The starting design is a nanobody directed at a metallopeptidase family protein from Actinomycetes.

Target: MTNMPRRSHARRRDRHGRGFRGPVLPMSVPAWRTRADEFDDLLAWDLGTYRRHLGKKMERFDFAVMDVPGHDPAPWEEGIPLARFLPFERPARIHGRIIFYRMPILSALRREADPRLFIHDVVTSQLATALGCMPEDIDYL

Starting nanobody: QVQLVESGGGLVQAGGSLRLSCAASGSIDNILSRGWYRQAPGKQRELVAAIILEILLRYADSVKGRFTLSRDNAKNTVYLQMNSLKPEDTAVYYCNVRSYTDYWGQGTQVTVSS

In silico complex, binder last:
């Protein structure tokens, strides 16, 4: 049995609470960390772990984070996307950019018991889609 | 100790482009992030673009789609390509490398005229 059951306590429902609260007010000094900084660190760590596990498959993409989708989503879109793949017009080694949207993900996190697992699941789903496979084909947990 | 040296600033008309460079004078261990901040007169220094753990790009909302962070690790250099510049991009731009110690450049002035 692999480490997939690291989520064996998936019934946790701590959807409140949270907050990636730092002491934070945004400052140029490194000791202060904002909620966005904490989110970005968790996202970067999960992506870094995928790079170690997937190797060259991760080299096809750049990864970026921003607060909201680049241009306003149409008001009729059924859900604000949590992430998007933007292909480059002239792909070469890098085929495009996967962008994660901080505010939609943080909003969805309020309903989740385990924020790190939720962020991991968003990353896994987006990578699987971009690679043309199923999440369970690549999920390292 | 390691020094960061910025170059590429200057005066440019709105709509124009500049490319900033930041070269490190030696290697820095355990880099958590590196990128660019800016400070306009009367404002606090703000993030412009950074790469976190060498994998995740972060851009300020005000520059996304117009600015591109890139790097040449063989030269210990980080670049900021700034396109479609606006007068509100006028600021002193600072290179930053965050590890266990923060490193900052001296700053380079970017002035965008209308």
């Amino acid at each position: 049995m692999t480490n997939m059951p690291r989520r064996s306590h998936a019934r946790r429902r701590d959807r409140h609470g949270r907050g990636f609260r730092g002491p934070v007010l945004p400052m140029s000094v490194p000791a202060w960390r904002t909620r966005a900084d904490e989110f970005d660190d968790l996202l970067a760590w999960d992506l870094g772990t995928y790079r170690r596990h997937l190797g060259k498959k991760m080299e096809r993409f750049d990864f970026a984070v921003m607060d909201v989708p680049g241009h306003d989503p149409a008001p009729w879109e059924e859900g604000i996307p949590l992430a998007r793949f933007l292909p480059f017009e002239r792909p070469a080694r890098i085929h495009g950019r996967i962008i994660f949207y901080r505010m939609p993900i943080l909003s969805a996190l309020r309903r989740e018991a385990d924020p790190r697992l939720f962020i991991h699941d968003v990353v896994t789903s987006q990578l699987a889609t971009a690679l043309g496979c199923m999440p369970e084909d690549i999920d390292y947990l | 100790q390691v020094q960061l040296v910025e170059s590429g600033g200057g005066l440019v008309q709105a709509g124009g482009s500049l490319r900033l460079s930041c070269a490190a004078s030696g290697s820095i261990d355990n880099i958590l992030s590196r990128g660019w901040y800016r400070q306009a007169p009367g404002k606090q220094r703000e993030l412009v673009a950074a790469i976190i753990l060498e994998i995740l790009l972060r851009y300020a909302d005000s520059v996304k789609g117009r600015f591109t962070l890139s790097r040449d690790n063989a030269k210990n250099t980080v670049y900021l390509q700034m396109n479609s510049l606006k007068p509100e991009d006028t600021a002193v731009y600072y290179c930053n490398v965050r590890s266990y110690t923060d490193y900052w450049g001296q700053g380079t002035q970017v002035t965008v005229s209308s």

Residues are numbered sequentially along each chain, not by an antibody scheme. Nothing here is measured in a laboratory: all structures and mutation effects are computed predictions.

The nanobody docks mainly through CDR2, between a target helix spanning roughly Ala36 to Arg51 and a strand running from Asp62 to Met66. Binder Leu57 pairs its backbone with that strand at Phe63 and Val65, while Ile55 and Leu56 touch both helix and strand. Each step mutates the incumbent, the best design so far, and is compared with it.

## Step 1: Ile28Leu

Binder Ile28, in CDR1, has no steady contact with the target. With leucine there, predicted affinity is essentially unchanged, and the incumbent stays. Leucine makes no steady contact either.

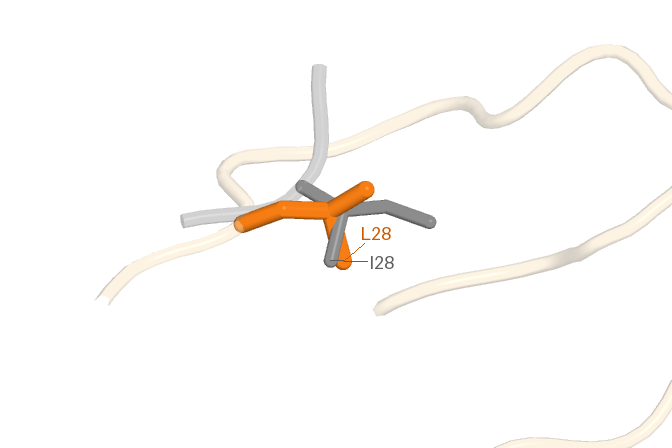
Ile28Leu, with no target residue near enough to draw; close-ups show the old side chain gray, the new one orange and target residues blue. Dashes in these pictures mark polar contacts in a single prediction; a bond that most other predictions lack is treated as absent in the text.

## Step 2: Ile52Tyr

CDR2 residue Ile52 rests against Asp40 and Ala44 of the target helix. The mutation is about neutral and is not kept. Tyrosine touches Asp40 and hydrogen-bonds to Asp41, but leaves Ala44. The pose shifts, and binder residues 53, 55 and 56 each lose some packing, which may offset the new bond.

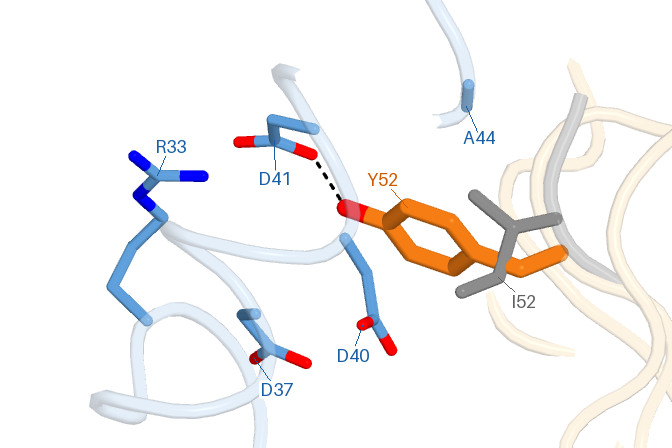
Ile52Tyr beside target Asp40, Asp41 and Ala44.

## Step 3: Arg58Trp

Arg58, in CDR2, forms salt bridges with target Asp37 and Asp40, touches Val65 and lies near the like-charged Arg102. The tryptophan variant is predicted to bind far worse and is discarded. No reliable pose emerges, plausibly because a bulky neutral ring cannot replace the salt bridges.

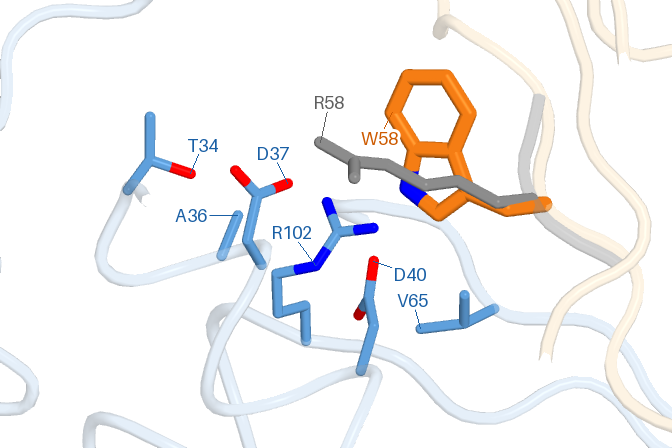
Arg58Trp laid onto the earlier pose, with target Asp37, Asp40, Val65 and Arg102.

## Step 4: Leu56Tyr

Binder Leu56 sits in a pocket between the target's helix (Asp40, Leu43, Ala44, Leu47) and strand (Phe63, Ala64, Val65). Tyrosine brings a large predicted loss, so leucine stays. The variant cannot be placed with confidence; its rigid, hydroxyl-bearing ring probably fits this mostly nonpolar pocket poorly.

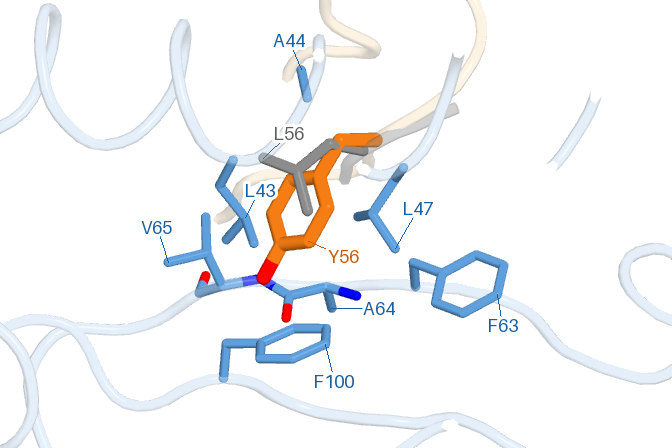
Leu56Tyr laid onto the earlier pose, with target Leu43, Leu47, Phe63 and Val65.

## Step 5: Tyr59Phe

Tyr59, at the end of CDR2, makes no steady target contact. With its hydroxyl removed, predicted affinity is higher, and the variant becomes the incumbent. Phenylalanine only grazes target Val65, too little contact to explain the gain.

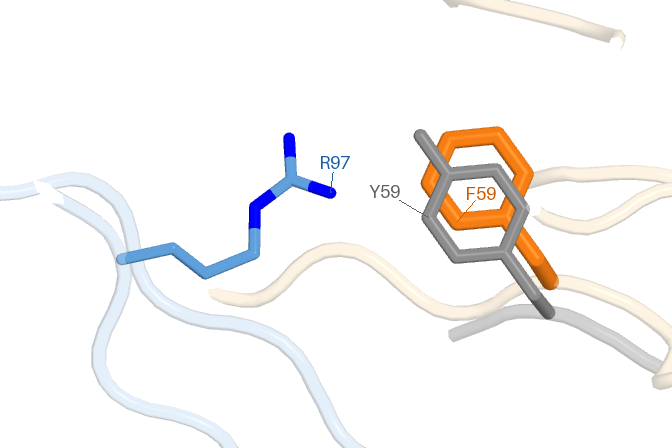
Tyr59Phe near target Arg97.

## Step 6: Arg98Asn

In the incumbent, CDR3 residue Arg98 touches target Pro30, lies near Arg33 and forms a salt bridge with Asp41. The predicted effect of asparagine is negative, and arginine is retained. The shorter, neutral side chain holds no steady contact, suggesting that arginine's interactions outweigh any repulsion from Arg33.

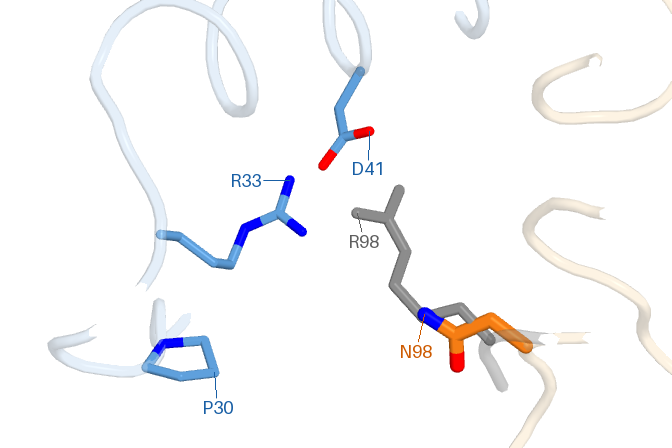
Arg98Asn with target Pro30, Arg33 and Asp41.

## Step 7: Glu54Asp

CDR2 residue Glu54 hydrogen-bonds through its backbone to target Arg51. The aspartate variant is predicted to bind better and takes over as incumbent, carrying Phe59 with it. The same backbone bond persists, so the contacts do not explain the improvement. The shorter acid may simply suit the loop's shape.

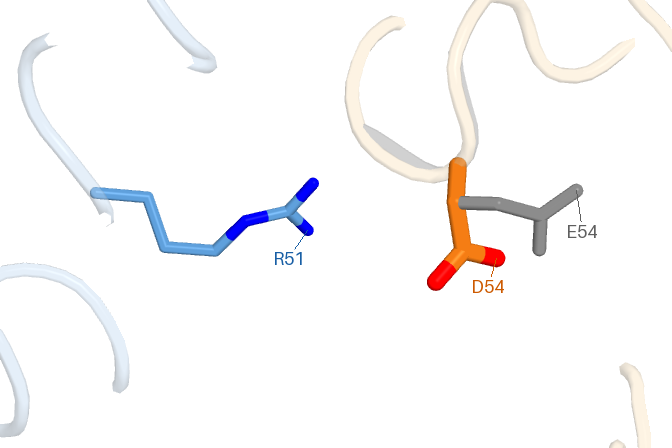
Glu54Asp beside target Arg51.

## Step 8: Leu53Asn

Binder Leu53 lies against target Ala44 and Trp45, and its backbone hydrogen-bonds to Arg51. Asparagine leaves predicted affinity about level and is not adopted. In a shifted pose it loses Trp45, keeps the other contacts and adds a hydrogen bond to the Ala44 backbone, apparently an even trade.

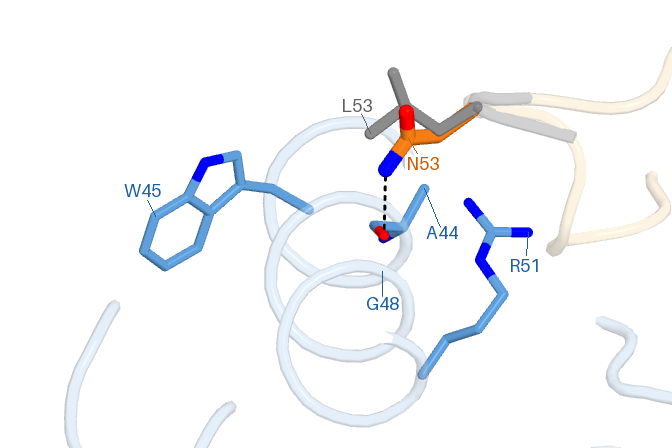
Leu53Asn with target Ala44, Trp45 and Arg51, the old binder laid onto the new pose.

## Step 9: Ile52Gln

Binder Ile52 still touches target Asp40 and Ala44. The glutamine variant is inferior by the computed score and is dropped. The pose shifts, with binder Arg58 gaining packing against Asp40. Like tyrosine, glutamine hydrogen-bonds to Asp41 and gives up Ala44; it may fare worse because it offers less nonpolar surface in return.

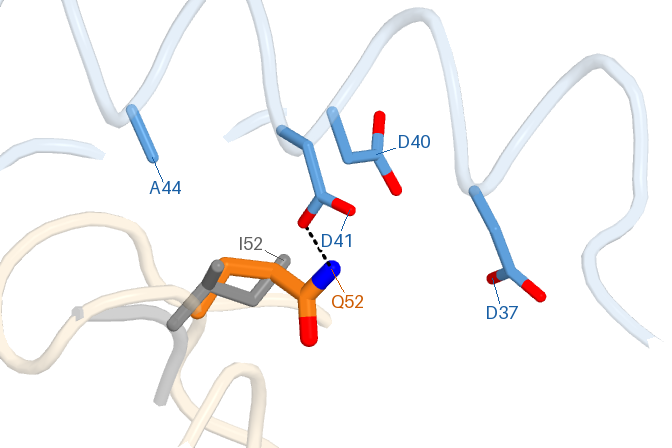
Ile52Gln beside target Asp40, Asp41 and Ala44.

## Step 10: Arg58Asp

This mutation reverses the charge that binder Arg58 presents to target Asp37, Asp40 and Arg102. Predicted affinity is much lower, and the incumbent stands. Aspartate pairs with Arg102 and touches Val65, but faces the like-charged Asp40. The pose moves, and binder Leu53 loses its bond to Arg51. Together with the tryptophan result, this suggests that the acidic pair is the partner that matters.

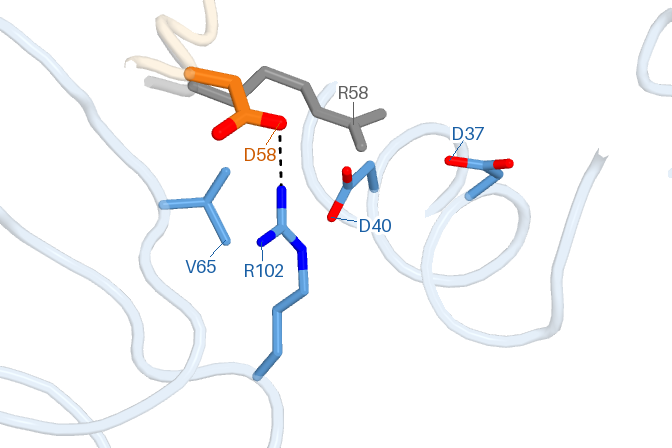
Arg58Asp among target Asp37, Asp40, Val65 and Arg102.

## Step 11: Tyr100Val

Tyr100, in CDR3, only brushes target Ser28. Valine makes no appreciable difference to the prediction and is not carried forward. It has no steady contact, so the ring's light touch probably contributes little.

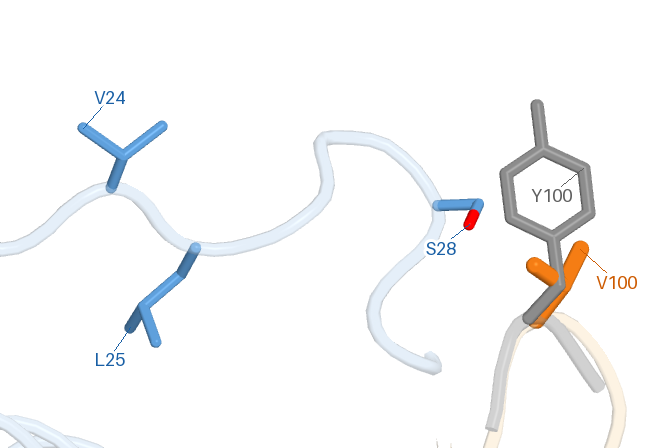
Tyr100Val near target Val24, Leu25 and Ser28.

## Step 12: Leu56Thr

Binder Leu56 occupies the pocket lined by target Leu43, Leu47, Phe63 and Val65. The predicted effect of threonine is strongly negative, and it is rejected. No dependable pose is found. A short, polar side chain would likely leave the pocket underfilled.

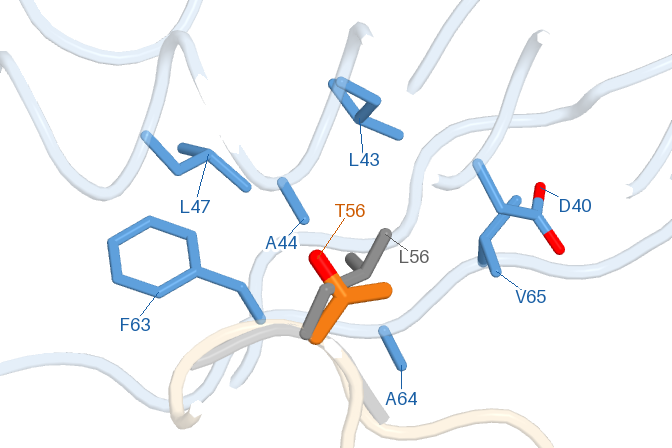
Leu56Thr laid onto the earlier pose, with target Leu43, Leu47, Phe63 and Val65.

## Step 13: Leu56Arg

The same leucine also touches target Asp40, at the pocket's edge. The arginine variant is predicted to bind much worse and is set aside. Its placement is again uncertain. Burying a long, charged side chain among nonpolar residues probably costs more than the nearby acid could repay.

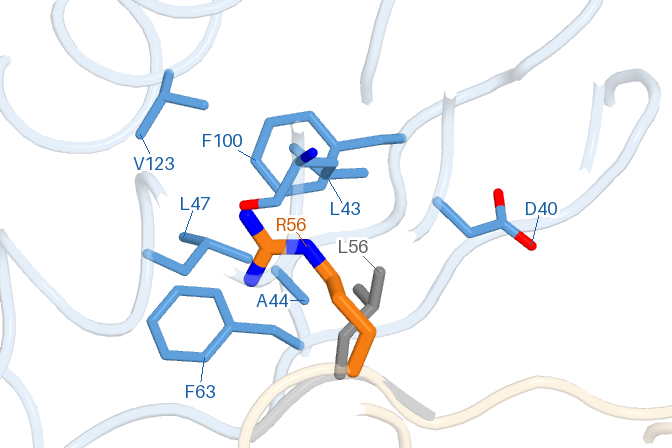
Leu56Arg laid onto the earlier pose, with target Asp40, Leu43, Leu47 and Phe63.

## Step 14: Asp102Phe

Binder Asp102, in CDR3, has no steady target contact. Phenylalanine yields neither a predicted gain nor a loss, and the incumbent remains. The pose shifts, but the ring finds no lasting partner.

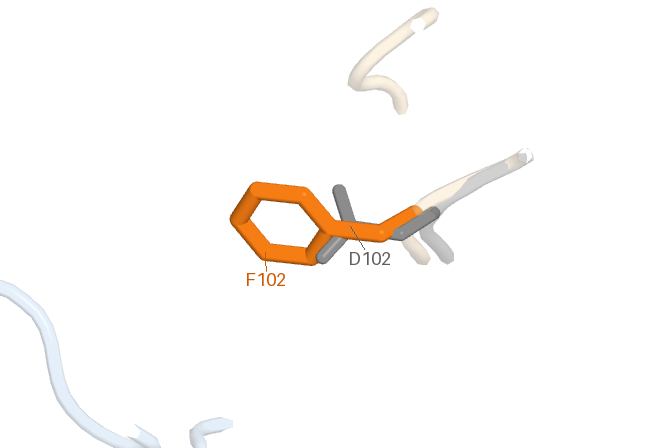
Asp102Phe, the old binder laid onto the new pose, with no target residue near enough to draw.

## Step 15: Ile55Thr

CDR2 residue Ile55 nestles against target Ala44, Leu47, Arg51 and Phe63. Threonine is far inferior by the computed score, so isoleucine stays. It still touches Leu47 and Arg51, and hydrogen-bonds to the latter, but no longer reaches Ala44 or Phe63. Binder Leu53 also loses its bond to Arg51. The new polar contact seems a poor substitute for hydrophobic packing.

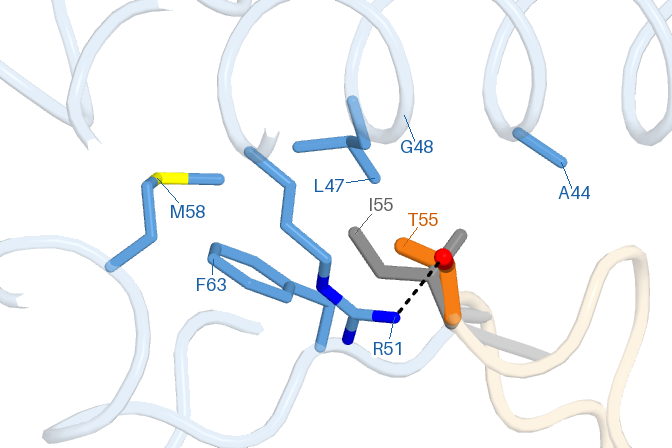
Ile55Thr with target Ala44, Leu47, Arg51 and Phe63.

## Step 16: Leu56Met

Here methionine replaces the leucine wedged between the target's helix and strand. The result is a large predicted loss, and leucine is kept. The pose shifts, yet methionine touches the same target residues, so the contacts alone do not account for it. Since tyrosine, threonine and arginine also fare badly, the pocket probably selects for leucine's branched shape as well as its hydrophobicity.

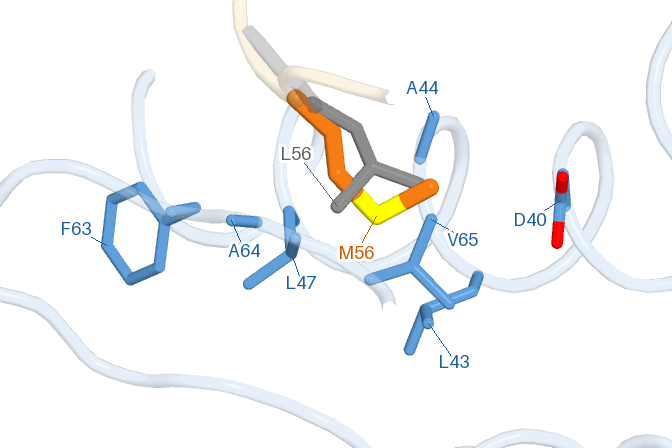
Leu56Met among target Leu43, Leu47, Phe63 and Val65.

## Step 17: Leu53Arg

Binder Leu53 contacts target Ala44 and Trp45, with a backbone bond to Arg51. Arginine gives a predicted gain and becomes the incumbent. The pose shifts and the backbone bond goes, but arginine keeps both packing contacts and adds a salt bridge to Asp41. Its long stem probably stands in for leucine while its tip reaches the acid, a combination asparagine cannot offer.

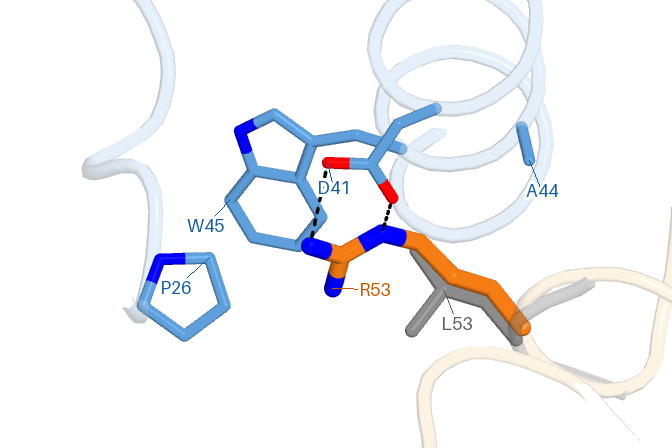
Leu53Arg with target Asp41, Ala44 and Trp45.

## The resulting design

The best design overall is Leu53Arg/Glu54Asp/Tyr59Phe. It has a confidently modelled interface and is predicted to bind far better than the start.

Final nanobody: QVQLVESGGGLVQAGGSLRLSCAASGSIDNILSRGWYRQAPGKQRELVAAIIRDILLRFADSVKGRFTLSRDNAKNTVYLQMNSLKPEDTAVYYCNVRSYTDYWGQGTQVTVSS

In this complex, binder Asp54 adds a salt bridge to its backbone bond with target Arg51. Outside CDR2, binder Arg98 now rests on target Trp32, and framework Lys64 still touches Met66.

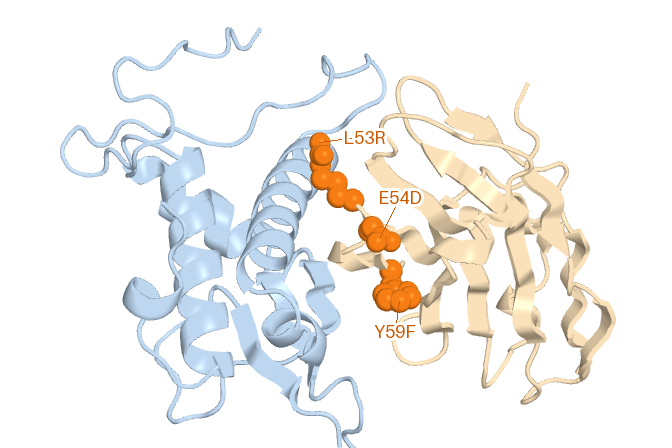
The final complex, with the target pale blue, the binder pale orange and the side chains that differ from the start as orange spheres.

## What this target wants

The predictions favor a CDR2 that pairs with the target strand through the backbone of position 57 and fills the space between strand and helix with Ile55 and Leu56. Around that hydrophobic core, they favor arginine at 58 for target Asp37 and Asp40, arginine at 53 for Asp41, and aspartate at 54 beside Arg51. Phenylalanine is preferred to tyrosine at 59, for unclear reasons, and arginine to asparagine at 98. Position 52 accepts isoleucine or tyrosine, while the mutations tried at 28, 100 and 102 make little difference.

The predictions argue against replacing Leu56, even with another hydrophobic residue, against a small polar side chain at 55 or glutamine at 52, and against removing or reversing the charge at 58. At 52, 53 and 55, trading packing for a hydrogen bond brings no predicted gain, whereas adding a salt bridge at 53 while keeping the packing does.